# Mutating an antibody Fv against an archaeal ACT domain

The target was an ACT domain-containing protein from a Candidatus Bathyarchaeota archaeon, possibly a single domain of it. The site spanned helices, loops and strands, mixing lysines and arginines with acidic residues and leucines.

Target sequence: MDSKGRIVLPHTLREALGLTEGMNILIVADLDLREVKLIPFKAKMAEFILTFSDEPGALAKTASLLAEYGVNLLSSHSVTLEVGARAEWYALGDLSRCKYTVEELEKELRRSRLVDRVEIRQIKET

Starting Fv: VH: QVQLVQSGAEVKKPGASVKVSCKASGYTATYPDFHWVRQAPGQGLEWMGEIILNSSYINYNEKFNTRVTMTRDTSTSTVYMELSSLRSEDTAVYYCVLDLFNPGQKSEEYWGQGTTVTVSS VL: DIQLTQSPSFLSASVGDRVTITCSASTSLLVLEWYQQKPGKAPKLLIYTVDKLESGVPSRFSGSGSGTEFTLTISSLQPEDFATYYCHQSQNLPSTFGQGTKLEIK

In silico complex, binder last:
């Protein structure tokens, strides 16, 4: 890493991942694991912020349901809120093959009874 | 206490239209999701579409093509279903159904009492 | 559209019997509901998310299944259980119901 905090991605890695000059890259950090993910920005991406019902397997069923709707989950992690709160689940999804809008996805998740809280935020390029 | 009250029974001739109302009271919800389900005499249940009271979301069952129209009045917590170009096979009981979702609370589902629509010549 | 086919369409049974109603889906489902309907009444939700009992529903009712095959089981029939039962999915729009299973007293 150079004096400006820059790193070079090898050419073969850029070719394998389809990374090109000028492409937007999302940087997702996990401070607890000391890891950084570099995710190519896709034209139709969204952040998922969920809490699940008490029922066993609600997370796994919800992830499978999102896959059935054409959501490709690129990353996820749980954040435990303080004192008696349920963990929030954060996921980043590629919606390019999804047949539903963000509003429709939220409605389908609400109706599934697998989630107690749902928010889906479309990610815009900046 | 949540209540769904539908408009009264209707008798119509073929080719006419009918508009059924469903007024909901006694609830709080971020996204009150209303569905319309009908049941012909001695037959099963058929989903007609859904409308969320406080958003622009509406989804129709394409089986009804453009014959069904759903509208809402947020000030009175009332949704409407209008079925046009009535046929004898549209004779049925029409139910409104309310799905309630409040973050951090268990989901709830309520059915209206049903509205009988009879289409006869 | 997702087609739900129930079996049997009619079932005759006695009080105290164990009965099973099946629902076959035209595609794999992760969530499915079961409803009970008595004559002149709106349907009543019994089971949601395949196997979860709705509040106030007696524990003799249970749901199971995965993929395309689902069952509703009543472990010991009571007189009030004679009704028509429907499976239902809203996972993919349009929401669809099975054709119903009428459960009659023998």
């Amino acid at each position: 890493m150079d004096s400006k905090g820059r790193i070079v991605l090898p050419h073969t890695l850029r070719e394998a991942l389809g990374l090109t000059e000028g492409m937007n890259i999302l940087i997702v950090a996990d401070l607890d694991l000391r890891e950084v993910k570099l995710i190519p920005f896709k034209a139709k991406m969204a952040e998922f912020i969920l809490t699940f019902s008490d029922e066993p397997g609600a997370l796994a069923k919800t992830a499978s349901l999102l896959a059935e709707y054409g959501v490709n989950l690129l990353s996820s992690h749980s954040v435990t809120l303080e004192v008696g709160a349920r963990a929030e689940w954060y996921a980043l999804g590629d919606l390019s093959r999804c047949k539903y809008t963000v509003e429709e996805l939220e409605k389908e998740l609400r109706r599934s009874r697998l989630v107690d809280r749902v928010e889906i935020r479309q990610i815009k390029e900046t | 206490q949540v209540q769904l009250v539908q408009s009264g029974a209707e008798v119509k001739k073929p080719g006419a239209s009918v508009k059924v109302s469903c007024k909901a009271s006694g609830y709080t919800a971020t996204y009150p999701d209303f569905h319309w389900v009908r049941q012909a005499p001695g037959q099963g249940l058929e989903w007609m579409g859904e409308i969320i009271l406080n958003s622009s979301y509406i989804n129709y069952n394409e089986k009804f093509n453009t014959r069904v129209t759903m509208t809402r009045d947020t000030s009175t917590s009332t949704v409407y279903m209008e079925l046009s170009s009535l046929r004898s096979e549209d004779t049925a009981v029409y139910y409104c159904v309310l799905d309630l979702f409040n973050p951090g609370q268990k989901s709830e589902e309520y059915w209206g009492q049903g509205t009988t629509v009879t289409v006869s010549s | 559209d997702i087609q739900l086919t129930q079996s049997p369409s009619f079932l005759s049974a006695s009080v105290g019997d164990r009965v099973t109603i099946t629902c076959s889906a035209s595609t794999s489902l992760l969530v499915l509901e079961w409803y009970q309907q008595k004559p002149g009444k709106a349907p009543k939700l019994l089971i949601y998310t395949v196997d979860k009992l709705e509040s106030g529903v007696p524990s003799r009712f249970s749901g199971s299944g995965s993929g395309t095959e689902f069952t509703l089981t009543i472990s010991s029939l009571q007189p009030e259980d004679f009704a028509t039962y429907y499976c239902h999915q809203s996972q993919n729009l349009p929401s669809t119901f099975g054709q119903g299973t009428k459960l009659e007293i023998k």

All structures and binding changes described here were computational predictions, not observations. Heavy- and light-chain residues carry the prefixes H: and L: and are numbered sequentially along each chain; target residues are unprefixed. Each mutant was built from and compared with the reference, the best design up to that point.

## The heavy-chain loops around Arg110 and Arg117

The mutant combining H:p.Tyr31Gly and L:p.Asn92Lys ranked far lower than the starting design. H:Tyr31 had rested against Arg110, and L:Asn92 had hydrogen-bonded to Lys99. No reliable complex emerged, but losing the ring or placing lysine beside lysine could each have been responsible.

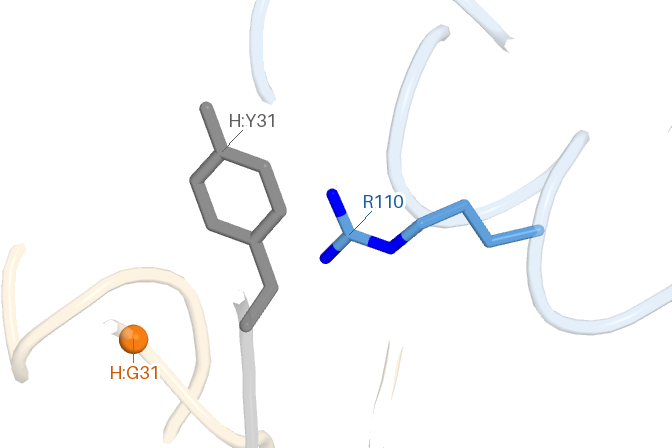
H:p.Tyr31Gly near Arg110, with the old side chain in gray, the new residue in orange and the target in blue. Only one of the repeated predictions is pictured each time, with dashes for its possible hydrogen bonds; the discussion ignores those that don't recur across predictions.

Pairing H:p.Phe101Tyr with L:p.Val50Ile weakened the modelled interaction. H:Phe101 had lain against Arg110 and the stretch from Val115 to Val118, whereas tyrosine retained only Arg110, perhaps because its hydroxyl fitted poorly. Neither residue at L:50 made steady target contact.

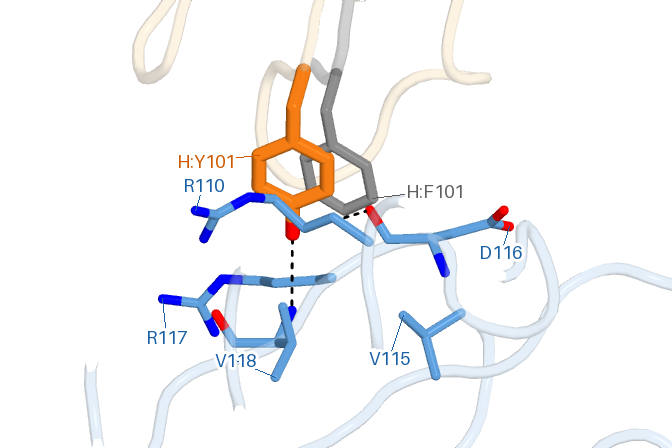
H:p.Phe101Tyr with Arg110 and Val115 to Val118.

H:p.Pro103Asp with L:p.Ser95Trp was predicted to be advantageous and became the reference. Aspartate lay against Arg117 as proline had, adding a complementary charge. L:Trp95 reached Arg111, which serine had not, offering a broad ring to the arginine. H:Lys106 and H:Glu109 also engaged Arg113, while some contacts lapsed, including that of H:Phe101 with Val118. Neither mutation could be credited alone.

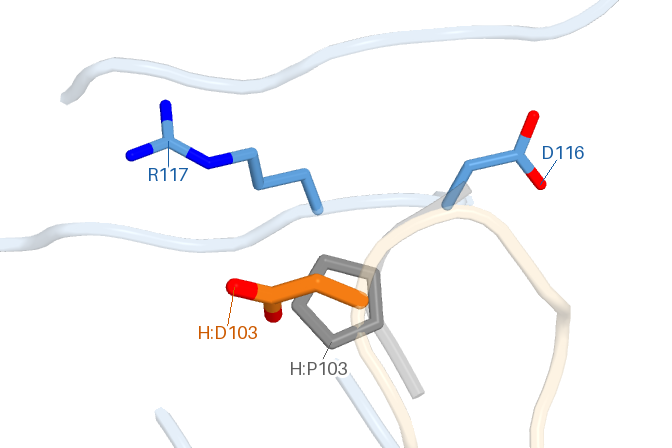
H:p.Pro103Asp beside Asp116 and Arg117.

A much weaker binder was expected from H:p.Phe101Trp with L:p.Lys52Met. The larger ring exchanged Arg117 for Val115, and methionine settled against Glu55, which lysine had only grazed. The H:Tyr31 hydrogen bond to Arg110 and the new heavy-chain contacts with Arg113 disappeared, suggesting that neighbouring residues had been displaced.

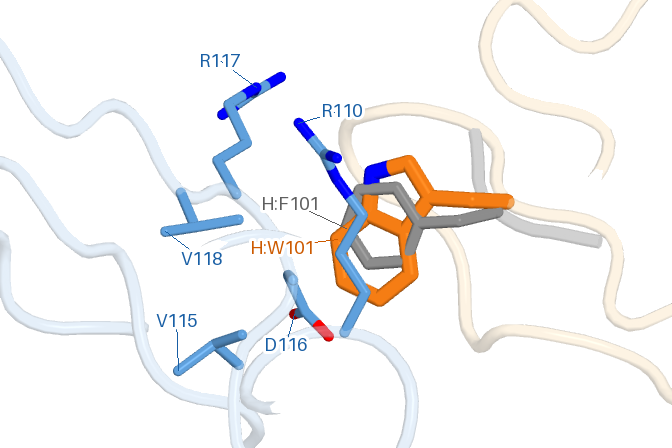
H:p.Phe101Trp with Arg110 and Val115 to Val118.

## The Arg113 loop and the base of CDR-H3

The H:p.Ser107Thr and L:p.Tyr48Trp mutant ranked lower. Threonine preserved serine's hydrogen bond to the Arg110 backbone and added a backbone hydrogen bond with Arg113, while tryptophan leaned on Arg113 as tyrosine had. These contacts did not explain the decline.

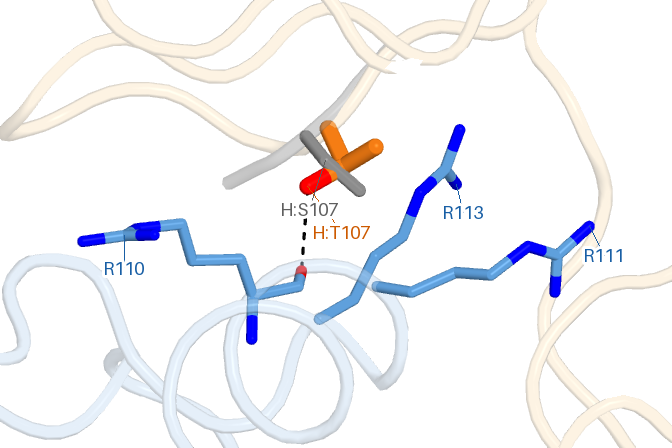
H:p.Ser107Thr among Arg110, Arg111 and Arg113.

Together, H:p.Ile52Val and H:p.Asp103Thr were predicted to be severely damaging. The original residues had touched Lys107 and Arg117, respectively. The mutant could not be placed with confidence, so a shorter side chain and a lost negative charge were only possible causes.

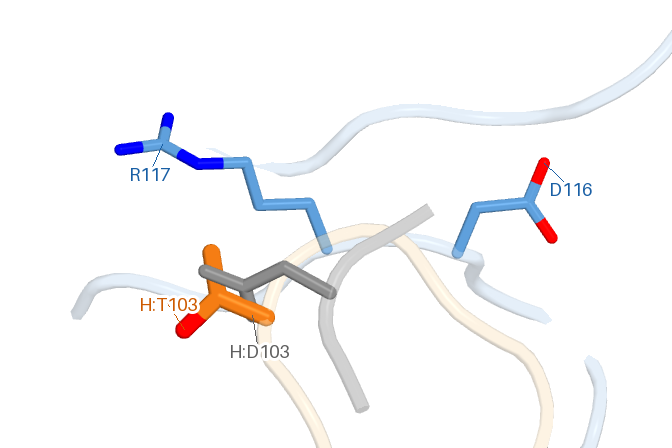
H:p.Asp103Thr near Asp116 and Arg117, overlaid on the reference pose.

The modelled interaction became far weaker with H:p.Asp99Gly and H:p.Asp103Gly. H:Asp99 had formed salt bridges with Arg111 and Arg113, and H:Asp103 had adjoined Arg117. No dependable binding mode was found; the glycines may have loosened the loop as well as removing charges suited to these arginines.

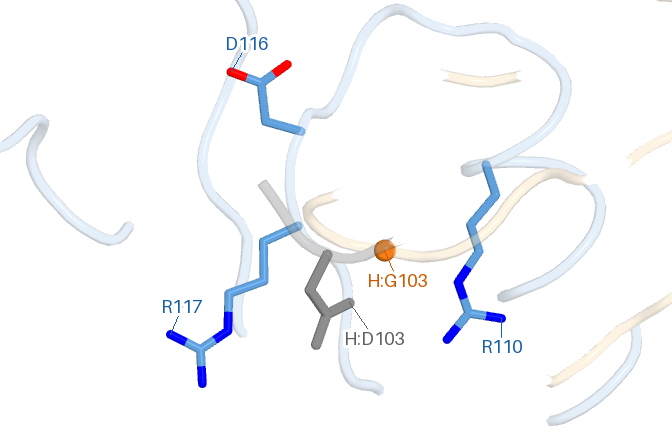
H:p.Asp103Gly with Arg110, Asp116 and Arg117.

## Lys107 and the leucine patch

H:p.Glu50Lys with H:p.Tyr57Val was expected to bind more weakly. H:Glu50 had paired with Lys107 despite the nearby like charge of Glu108; lysine paired with Glu108 instead, and H:Asp33 took over the Lys107 bridge. Valine only brushed Glu104, where tyrosine had covered both Glu104 and Lys107. H:Ile52 and H:Tyr31 also lost their contacts, so reduced packing plausibly outweighed any electrostatic relief.

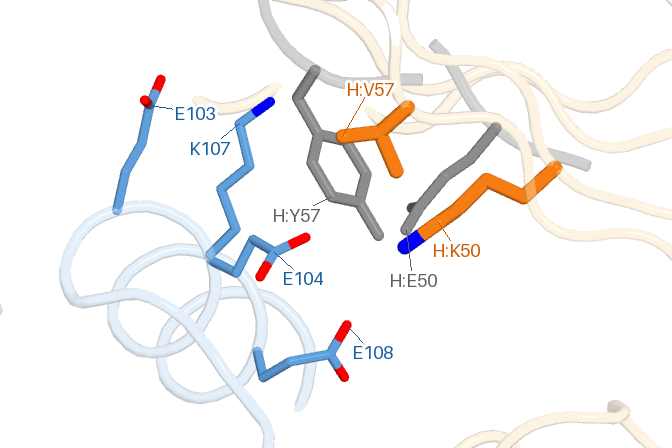
H:p.Glu50Lys and H:p.Tyr57Val facing Glu103, Glu104, Lys107 and Glu108.

H:p.Ile52Met with L:p.Val31Leu was expected to be a stronger binder, and both mutations were carried forward. Methionine maintained isoleucine's contact with Lys107. L:Val31 had touched only Leu114, but the longer leucine also reached Leu65 and Ser112, probably filling this largely nonpolar patch better. L:Thr49 met Lys61, while the H:Glu109 bridge to Arg113 was lost.

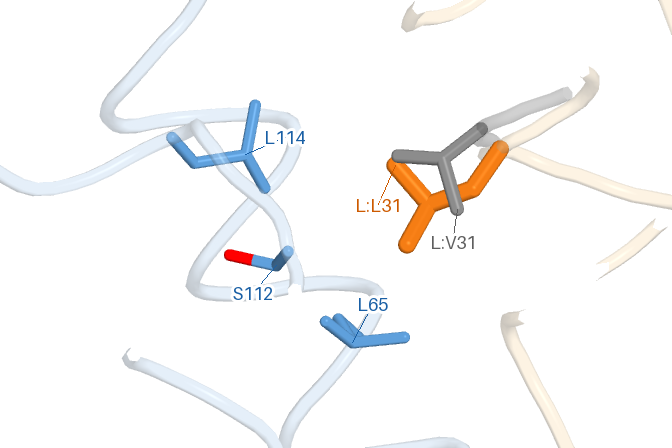
L:p.Val31Leu with Leu65, Ser112 and Leu114.

Combining H:p.Phe101Trp with the reversion L:p.Leu31Val was predicted to be damaging. Tryptophan added Val115 and Val118 to phenylalanine's partners, but H:Asp103 left Arg117. Valine lost Leu65 and scarcely reached Ser112 or Leu114. This was consistent with a preference for leucine, although the tryptophan confounded the comparison.

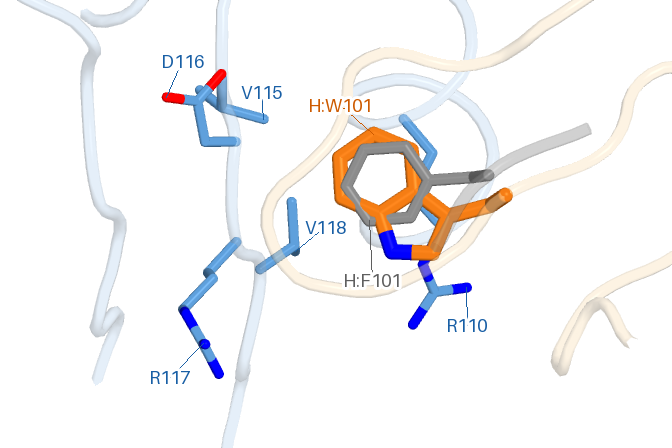
H:p.Phe101Trp against Arg110 and Val115 to Val118.

## Residues facing the basic helix

H:p.Tyr31Arg with H:p.Ser107Asp ranked far lower. Tyrosine had packed against and hydrogen-bonded to Arg110, whereas serine had only skimmed Arg110, Arg111 and Arg113. The complex was too uncertain to interpret, but this was another loss of the H:31 ring, now with possible repulsion from Arg110.

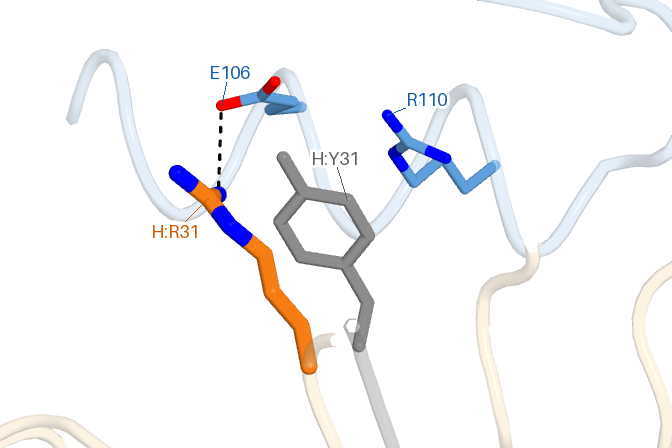
H:p.Tyr31Arg near Glu106 and Arg110.

A far weaker modelled interaction followed H:p.Asp33Pro and H:p.Gly104Arg. H:Asp33 had contacted Lys107, and the H:Gly104 backbone had hydrogen-bonded to that of Asp116. No credible arrangement was obtained. Proline may have distorted the backbone, or arginine may have crowded the close approach that glycine allowed.

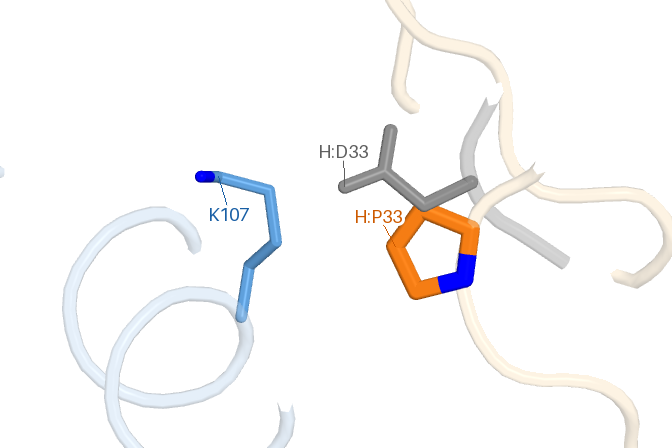
H:p.Asp33Pro beside Lys107.

H:p.Ser55Asp with H:p.Phe101Leu was predicted to be strongly damaging. Serine's hydrogen bond to Glu103 vanished, as might be expected when one carboxylate faces another. Leucine touched Arg110 and Arg111 but gave up Asp116 and Arg117. H:Asp103 gained a salt bridge to Arg117, while H:Tyr31 lost its hydrogen bond to Arg110.

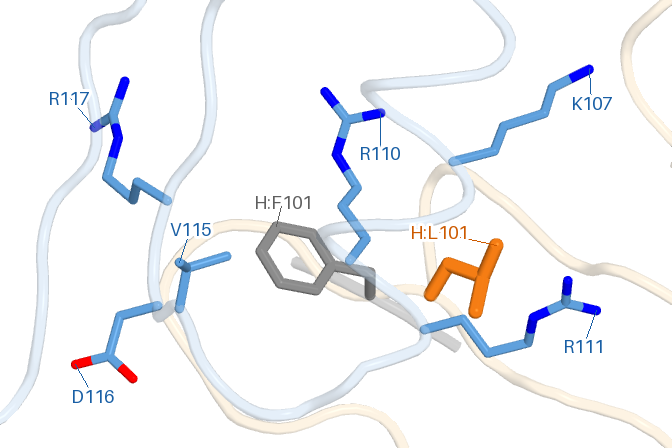
H:p.Phe101Leu with Lys107, Arg110, Arg111 and Val115 to Arg117.

## The light chain at Lys61 and Arg113

The L:p.Tyr48Asp and L:p.Thr49Asp mutant was expected to be a weaker binder. The aspartates formed salt bridges with Arg113 and Lys61, respectively, where tyrosine and threonine had simply packed. However, H:Lys106 lost its bridge to Asp116, and the new ion pairs may not have repaid the cost of shedding water and losing an aromatic ring.

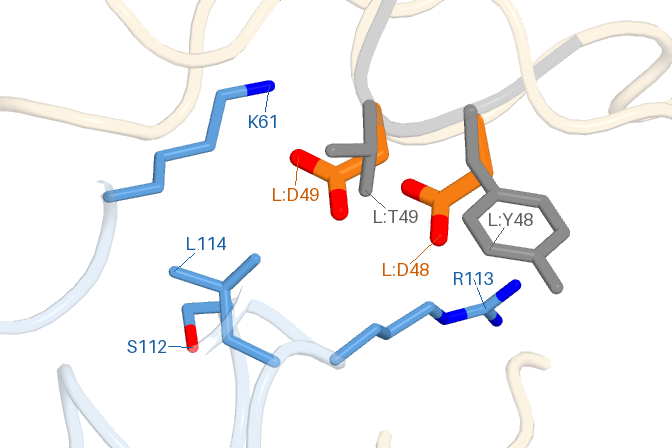
L:p.Tyr48Asp and L:p.Thr49Asp with Lys61, Ser112, Arg113 and Leu114.

## The interface as a whole

The best design carried H:p.Ile52Met, H:p.Pro103Asp, L:p.Val31Leu and L:p.Ser95Trp. It ranked far higher than the starting design, and its interface was predicted with moderate confidence.

Final Fv: VH: QVQLVQSGAEVKKPGASVKVSCKASGYTATYPDFHWVRQAPGQGLEWMGEIMLNSSYINYNEKFNTRVTMTRDTSTSTVYMELSSLRSEDTAVYYCVLDLFNDGQKSEEYWGQGTTVTVSS VL: DIQLTQSPSFLSASVGDRVTITCSASTSLLLLEWYQQKPGKAPKLLIYTVDKLESGVPSRFSGSGSGTEFTLTISSLQPEDFATYYCHQSQNLPWTFGQGTKLEIK

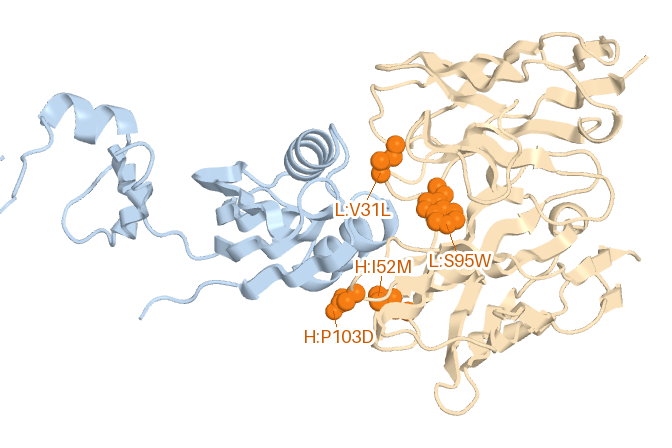
The final complex, with the target in pale blue, the binder in pale orange and the mutated side chains as orange spheres.

Because mutations came in pairs, the preferences at individual positions remained inferences. The predictions favoured packing against the target's long basic side chains: H:Tyr31 and H:Phe101 on Arg110, L:Trp95 on Arg111, L:Tyr48 on Arg113, and H:Met52 and H:Tyr57 on Lys107. They also favoured leucine at L:31 between Leu65 and Leu114, and acidic residues at H:50, H:99 and H:103 near Lys107, Arg111 and Arg117. Small residues suited H:55, where serine bonded to Glu103, and H:104, where glycine met the Asp116 backbone.

The predictions argued against replacing H:Phe101 with tyrosine, tryptophan or leucine, removing the other aromatic contacts, stripping aspartates from CDR-H3, or placing like charges opposite Arg110 and Glu103. Additional salt bridges did not by themselves ensure stronger predicted binding.